# Mutating a minibinder against a HEPN-like nuclease

The target was a MAE_28990/MAE_18760 family HEPN-like nuclease from Cyanophyceae.

Target sequence: MSIQTLEDLNKTLATDIAWRKKALSEIKTLIELKNVSPQRHNVCIRSGICILYAHWEGFVKLTGNSYVEYIRTKRLRYGQLSSNIG

Starting binder: MAIELRDRFDRILRRLLDRVLEREREDDDEHGKKGDKSTVSTLFDDIDTYMENFRAIFQEMAEEEDD

Modelled complex:
């Protein structure tokens, strides 16, 4: 996965957040269902919180890793330009 | 800063998760926990904003590196 430009970074983050928003929206719908037994509802709540937490941590990790890759790729290109001046 | 935003939302999620798991361990059949359902639904709305704010911080940092 090469993140070379600011546009690459922006697209990577936008794609990931859109996917997570869609997934979380579907789980929110399950939590909001009516006429569900109290036991089933509690399972949905606990599972939903775990999934929400996982998406948050996954997004945080994806965003940080993508940023670091962008900086790393940019520094490699900058180093190549510096050696040519050299 | 991005680390502060991450830690803030992590604490909110961790506290709610602990509260929900502790309630199950106590086997409390009192179903007056409507506040938990409302709080969870609010967090499912709020996570979009948290993710967008977190993304914006990194996009601004990346733009500053280009300037």
């Amino acid at each position: 996965m090469s993140i070379q430009t600011l546009e690459d970074l922006n697209k990577t983050l936008a794609t990931d957040i859109a996917w997570r928003k869609k997934a979380l929206s579907e789980i929110k719908t399950l939590i909001e269902l009516k006429n569900v037994s109290p036991q089933r509802h509690n399972v949905c709540i606990r599972s939903g919180i775990c999934i929400l937490y996982a998406h948050w941590e996954g997004f945080v990790k994806l965003t940080g890793n993508s940023y670091v890759e962008y900086i790393r790729t940019k520094r490699l290109r900058y180093g190549q330009l510096s050696s040519n001046i050299g | 800063m991005a680390i502060e935003l991450r830690d803030r939302f992590d604490r909110i999620l961790r506290r709610l998760l602990d509260r929900v798991l502790e309630r199950e361990r106590e086997d409390d059949d009192e179903h007056g926990k409507k506040g938990d359902k409302s709080t969870v639904s609010t967090l499912f709305d709020d996570i979009d904003t948290y993710m967008e704010n977190f993304r914006a911080i990194f996009q601004e940092m990346a733009e500053e590196e280009d300037d």

All structures and binding effects were computed rather than measured, and may be mistaken.

## Mutant 1

After the binder mutations leucine 16 to methionine, lysine 37 to arginine and glutamate 52 to aspartate, predicted affinity improved. Arg37 added a hydrogen bond to target His41, the shorter Asp52 left target Ile17 but kept its salt bridge to target Lys21, and Met16 still touched target Ile49. The new bond may have helped, though no mutation was tested alone. This mutant became the baseline.

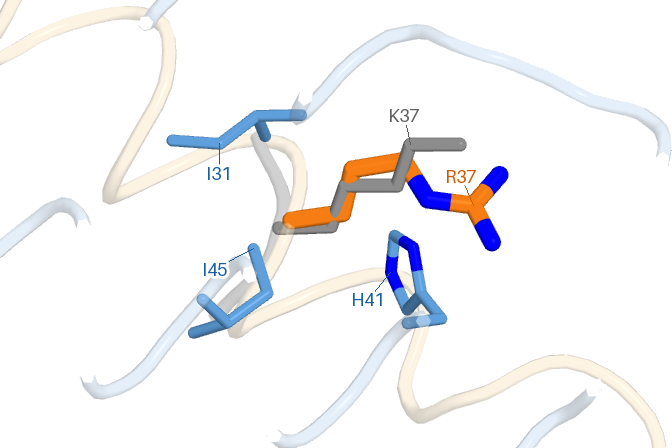
Lysine 37 to arginine, with the old side chain gray, the new one orange and target Ile31, His41 and Ile45 blue. Dashes in these pictures mark polar contacts in a single prediction; a bond that most other predictions lack is treated as absent in the text.

## Mutant 2

Changing phenylalanine 58 to threonine and glutamate 65 to serine had an unfavorable predicted effect on binding. The small Thr58 still met target Thr63 and Tyr67 but missed target Gly64. Ser65 traded packing against target Ile71 for another hydrogen bond to target Lys74. Reduced packing may explain the decline, and the baseline stood.

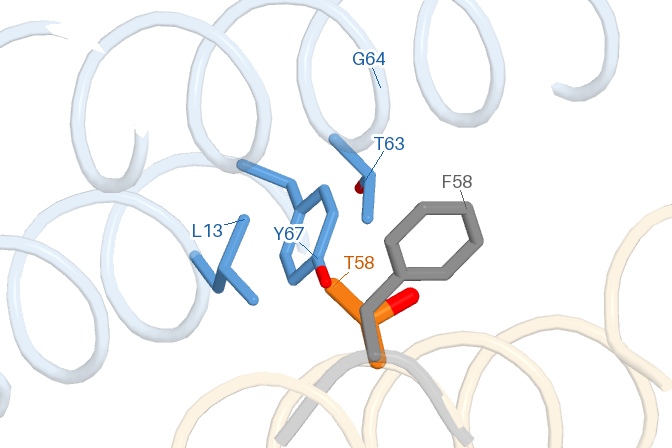
Phenylalanine 58 to threonine, beside target Thr63, Gly64 and Tyr67.

## Mutant 3

Put simply, phenylalanine 9 to histidine, glutamate 30 to alanine and phenylalanine 54 to proline were predicted to make the binder stick far less tightly. The mutant could not be placed reliably on the target and was dropped. Both phenylalanines had rested against target Trp56, whereas Glu30 had no lasting contact. Proline lacks a backbone amide hydrogen, so it may also have disrupted the binder's second helix.

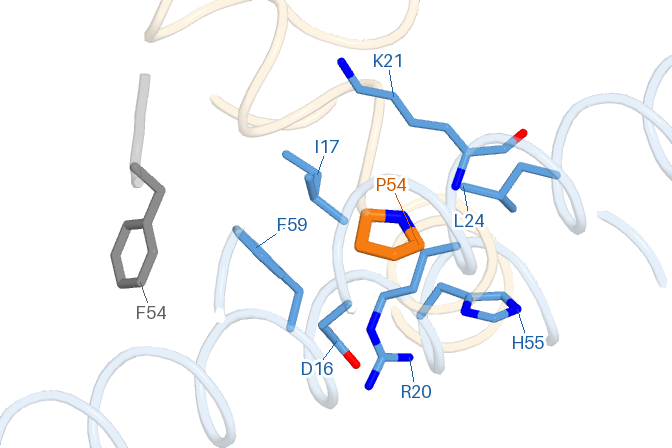
Phenylalanine 54 to proline, overlaid on the baseline's pose, with target Ile17, Arg20, His55 and Phe59.

## Mutant 4

With lysine 33 to arginine and glutamine 59 to isoleucine, modelled affinity was higher than the baseline's. Lys33 had lacked a steady partner, but Arg33 lay against target Pro38 and His41, with a backbone hydrogen bond to the latter. Ile59 gave up a hydrogen bond to target Asn10 and gained target Leu6 and Leu9, plausibly suitable neighbors for a hydrophobic side chain. Both mutations were carried forward.

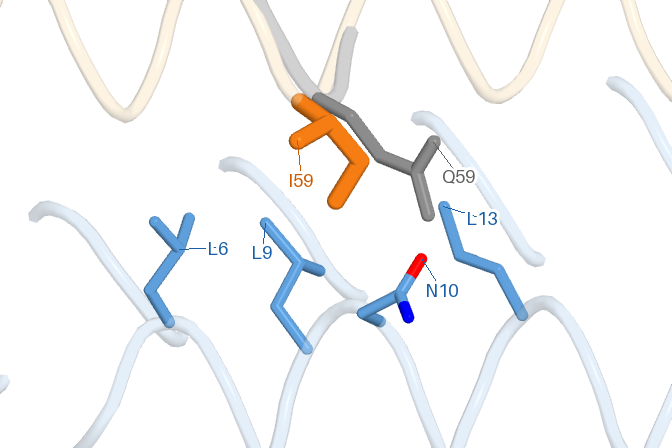
Glutamine 59 to isoleucine, beside target Leu6, Leu9 and Asn10.

## Mutant 5

As for phenylalanine 9 to tryptophan and isoleucine 59 to valine, predicted binding ended up far worse. Trp9 kept the contact with target Trp56, while Val59, one carbon smaller, lost target Leu9. Binder Arg33 also lost its backbone hydrogen bond. Either mutation could have been responsible, and neither was kept.

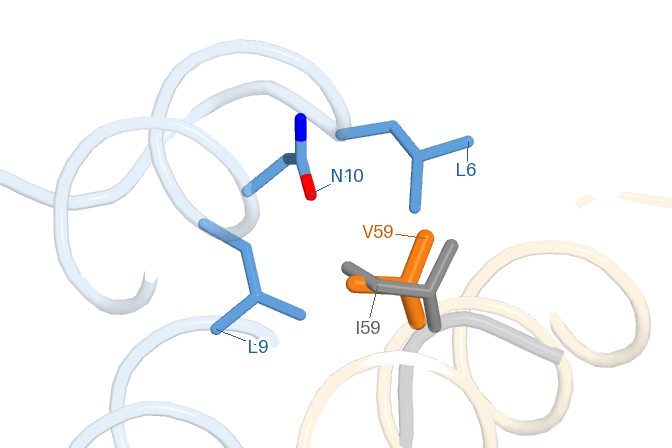
Isoleucine 59 to valine, beside target Leu6, Leu9 and Asn10.

## Mutant 6

After leucine 21 to tyrosine and methionine 51 to tryptophan, computed affinity fell sharply. Tyr21 only grazed target Arg46, where leucine had packed. Trp51 kept methionine's partners and added target Lys21 and His55, though its rigid ring may have crowded a site suited to a flexible chain. Extra contacts did not guarantee a better design, and the baseline held.

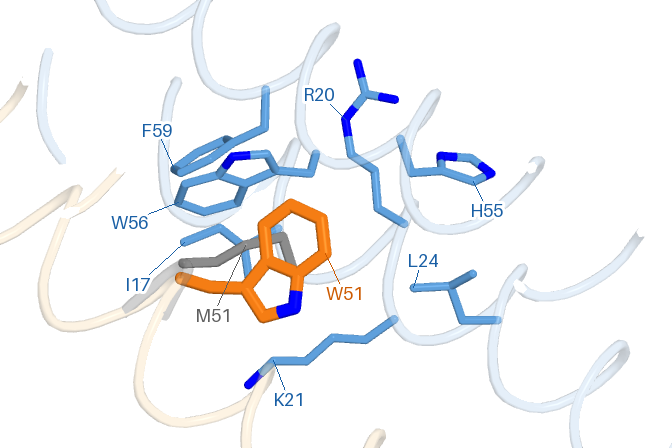
Methionine 51 to tryptophan, among target Ile17, Lys21, His55 and Trp56.

## Mutant 7

For phenylalanine 44 to histidine with methionine 51 to glutamine, the predicted effect was strongly unfavorable. No trustworthy bound structure emerged, and both were discarded. Phe44 had nestled among target Leu24, Ile27, Ile31 and Leu52, and Met51 against target Ile17, Trp56 and Phe59. Burying polar replacements in such oily surroundings was probably costly.

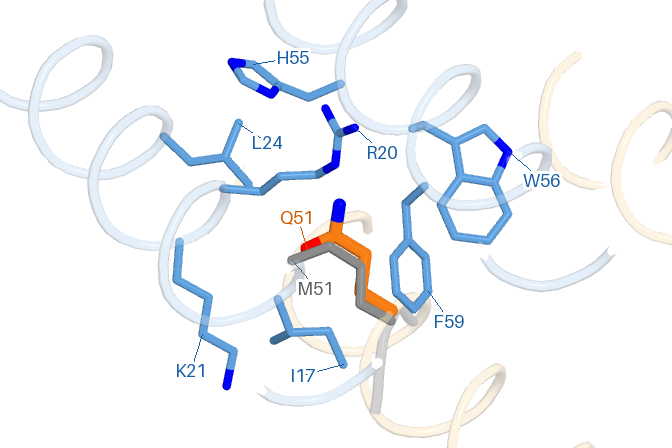
Methionine 51 to glutamine, with target Ile17, Arg20, Trp56 and Phe59.

## Mutant 8

In short, leucine 13 to valine and isoleucine 47 to phenylalanine were predicted to make the binder stick more tightly. Val13 kept target Tyr53 but withdrew from target Leu52 and Trp56. Phe47 held both of those, as isoleucine had, and also reached target His55. Shrinking one side chain may have made room for the other's ring. The pair entered the baseline.

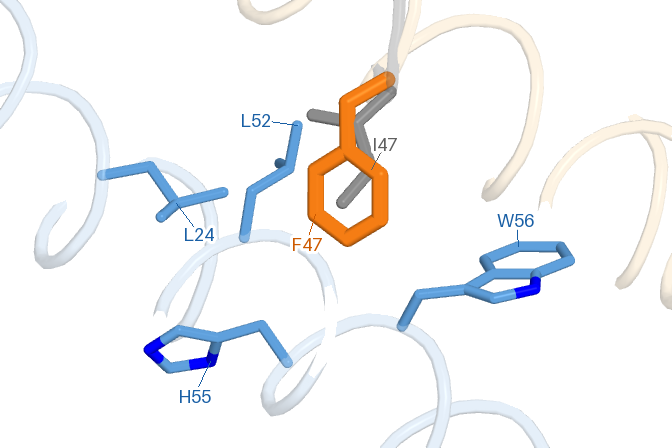
Isoleucine 47 to phenylalanine, among target Leu24, Leu52, His55 and Trp56.

## Mutant 9

With alanine 2 to leucine, glutamate 24 to alanine and aspartate 48 to methionine, modelled affinity was far below the baseline's. Position 2 made no stable contact either way. Ala24 lost the salt bridge to target Arg46, while Met48 spread onto target Leu24 and Ser25 but removed a negative charge beside target Lys21. Losing acids opposite basic residues was a plausible cause, and nothing was kept.

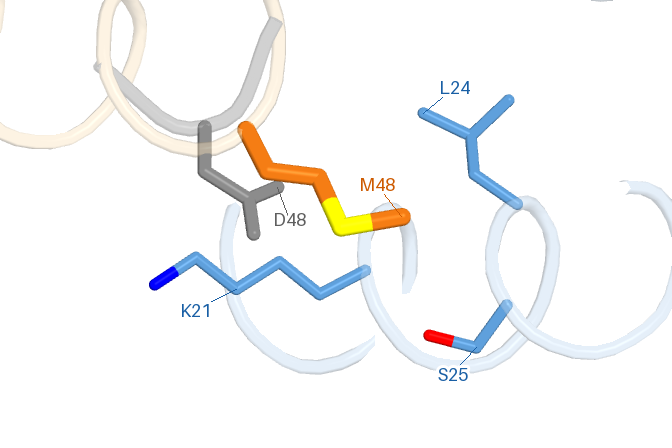
Aspartate 48 to methionine, beside target Lys21, Leu24 and Ser25.

## Mutant 10

As for alanine 2 to leucine and phenylalanine 54 to leucine, the binder was expected to bind much worse. Leu2 again found no steady partner. Leu54 retained target Phe59 and Thr63 but lost target Trp56 and Val60, and binder Asp10 lost its hydrogen bond to that tryptophan. The patch seemed to prefer the broad aromatic ring, and the baseline stayed.

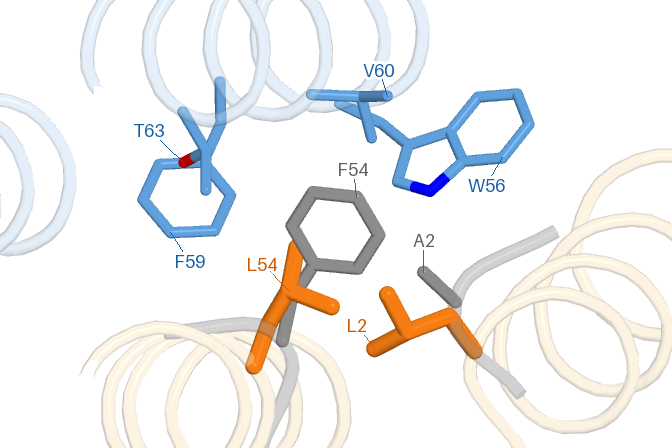
Phenylalanine 54 to leucine, made with alanine 2 to leucine, and target Trp56, Phe59, Val60 and Thr63.

## Mutant 11

After arginine 19 to leucine and aspartate 45 to serine, predicted affinity dropped steeply. Position 19 had no lasting target contact before or after. Ser45 replaced a salt bridge to target Lys28 with a hydrogen bond, suggesting that charge mattered, although Leu19 could have affected the binder itself. Both were set aside.

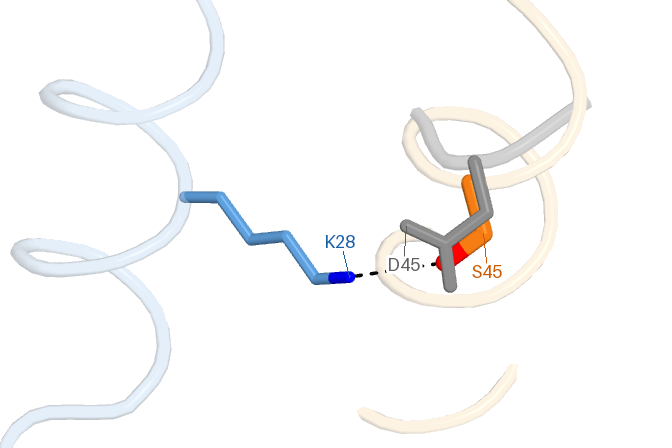
Aspartate 45 to serine, beside target Lys28.

## Mutant 12

Changing arginine 33 to phenylalanine and valine 40 to alanine had a very unfavorable computed effect on binding. Phe33 still touched target Pro38 and His41, but without the backbone hydrogen bond. Ala40 touched target Ile31 instead of target Ile45 and Ile49, perhaps leaving them poorly covered. The baseline was retained.

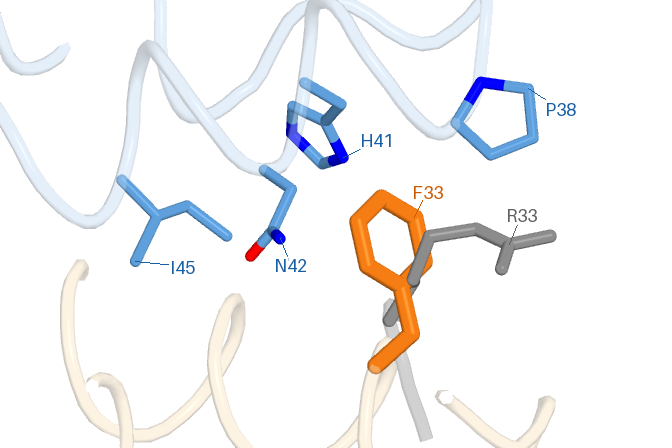
Arginine 33 to phenylalanine, beside target Pro38 and His41.

## Mutant 13

Put simply, glutamate 24 to alanine, phenylalanine 58 to threonine and glutamate 65 to serine greatly loosened predicted binding. Thr58 gained target Leu13, but Ser65 left target Ile71 and Ala24 forfeited the salt bridge to target Arg46. The setback exceeded that of mutant 2, pointing toward Glu24, although the baselines differed. None was adopted.

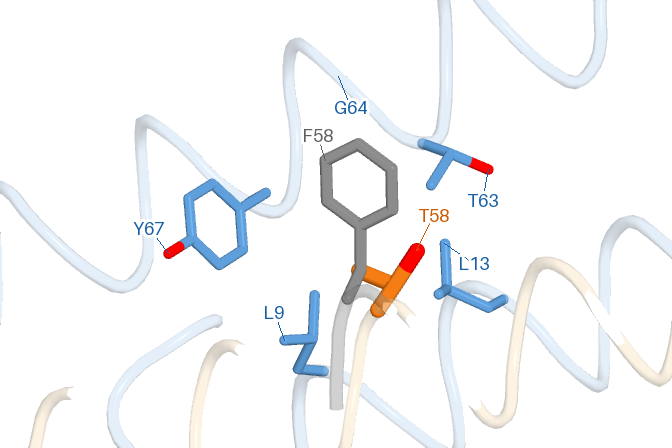
Phenylalanine 58 to threonine, beside target Leu13, Thr63 and Tyr67.

## Mutant 14

With arginine 15 to glutamine, aspartate 48 to methionine and arginine 55 to lysine, modelled affinity was much lower than the baseline's. Position 15 had no regular partner. Lys55 kept target Leu13 and Ile17 and added a hydrogen bond to target Asn10, while Met48 again removed the charge near target Lys21. That loss was one possible cause, and the mutant was dropped.

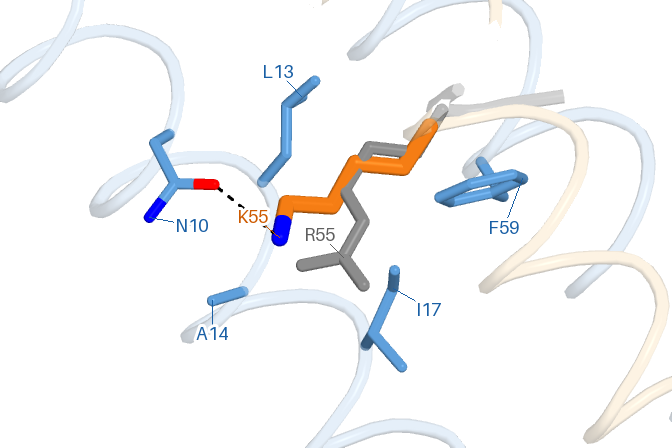
Arginine 55 to lysine, beside target Asn10, Leu13, Ala14 and Ile17.

## Mutant 15

As for aspartate 48 to methionine and arginine 55 to lysine by themselves, predicted binding ended up far worse. Both residues repeated their contacts from mutant 14, and binder Arg33 again lost its backbone hydrogen bond to target His41. The decline therefore did not require Gln15. The baseline remained.

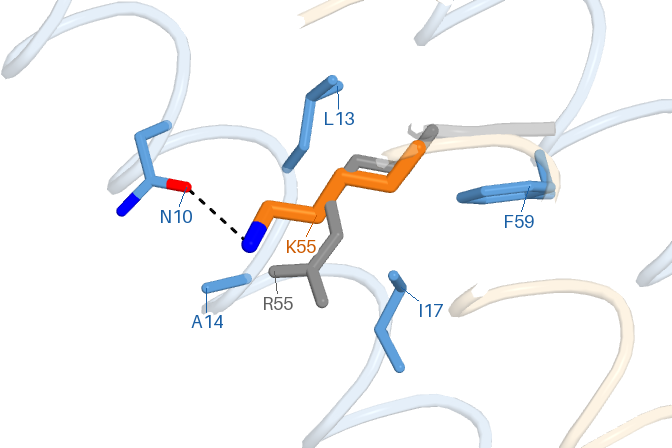
Arginine 55 to lysine, with target Asn10, Leu13, Ala14 and Ile17.

## Mutant 16

After arginine 55 to lysine and glutamate 65 to serine, predicted affinity was about unchanged. Lys55 gained its hydrogen bond to target Asn10, and Ser65 exchanged target Ile71 for an extra bond to target Lys74. Neither was adopted, but their tolerance suggested that Met48 had driven the loss in mutant 15, and Thr58 that in mutant 2.

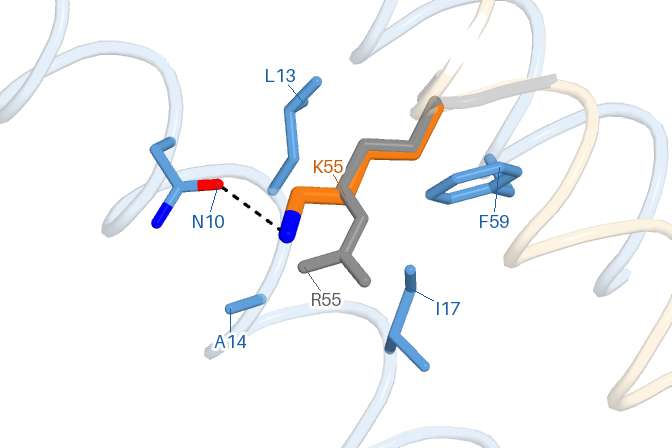
Arginine 55 to lysine, near target Asn10, Leu13 and Ile17.

## Mutant 17

For aspartate 27 to serine with tyrosine 50 to lysine, the predicted effect on binding was strongly unfavorable. Position 27, in a loop, made no steady target contact. Tyr50 had leaned on target Trp56, which Lys50 scarcely reached, so lost aromatic packing was a likely contributor. Neither mutation was kept.

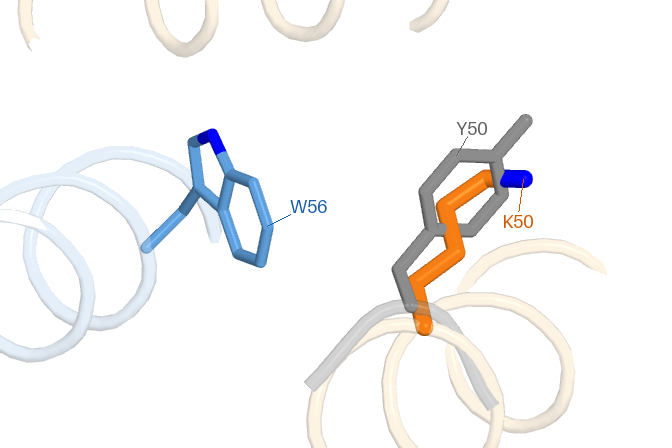
Tyrosine 50 to lysine, beside target Trp56.

## What the predictions favored

Mutant 8 was the best design, with far better predicted binding than the starting binder. It carried Val13, Met16, Arg33, Arg37, Phe47, Asp52 and Ile59.

Final binder: MAIELRDRFDRIVRRMLDRVLEREREDDDEHGRKGDRSTVSTLFDDFDTYMDNFRAIFIEMAEEEDD

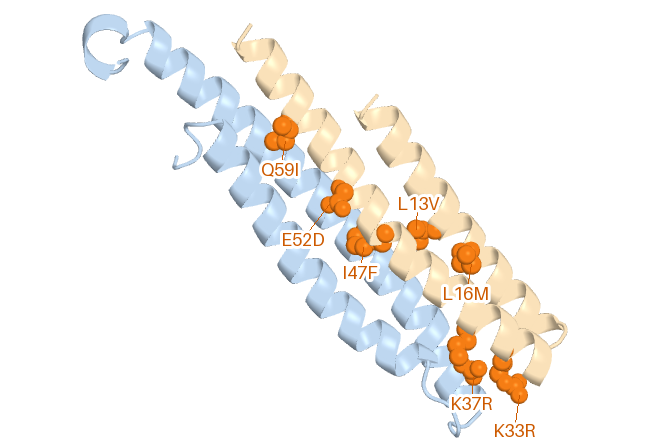
The final complex, with the target pale blue, the binder pale orange and side chains that differ from the start as orange spheres.

The predictions favored a hydrophobic stripe along the binder's second helix. Phe44 sat among target Leu24, Ile27 and Leu52, aromatic rings at 47, 50 and 54 joined flexible Met51 around target Trp56, Phe58 met target Tyr67, and Ile59 covered target Leu6 and Leu9. Around this stripe they favored acids at binder positions 24, 45 and 48, facing target Arg46, Lys28 and Lys21 respectively, and arginines at 33 and 37 near target His41.

Because mutations came in groups, these individual preferences remained inferences. The models tolerated Lys55 with Ser65, but disfavored designs that neutralized those acids, put proline in the second helix, enlarged Met51 to tryptophan, or made the stripe's side chains smaller or more polar.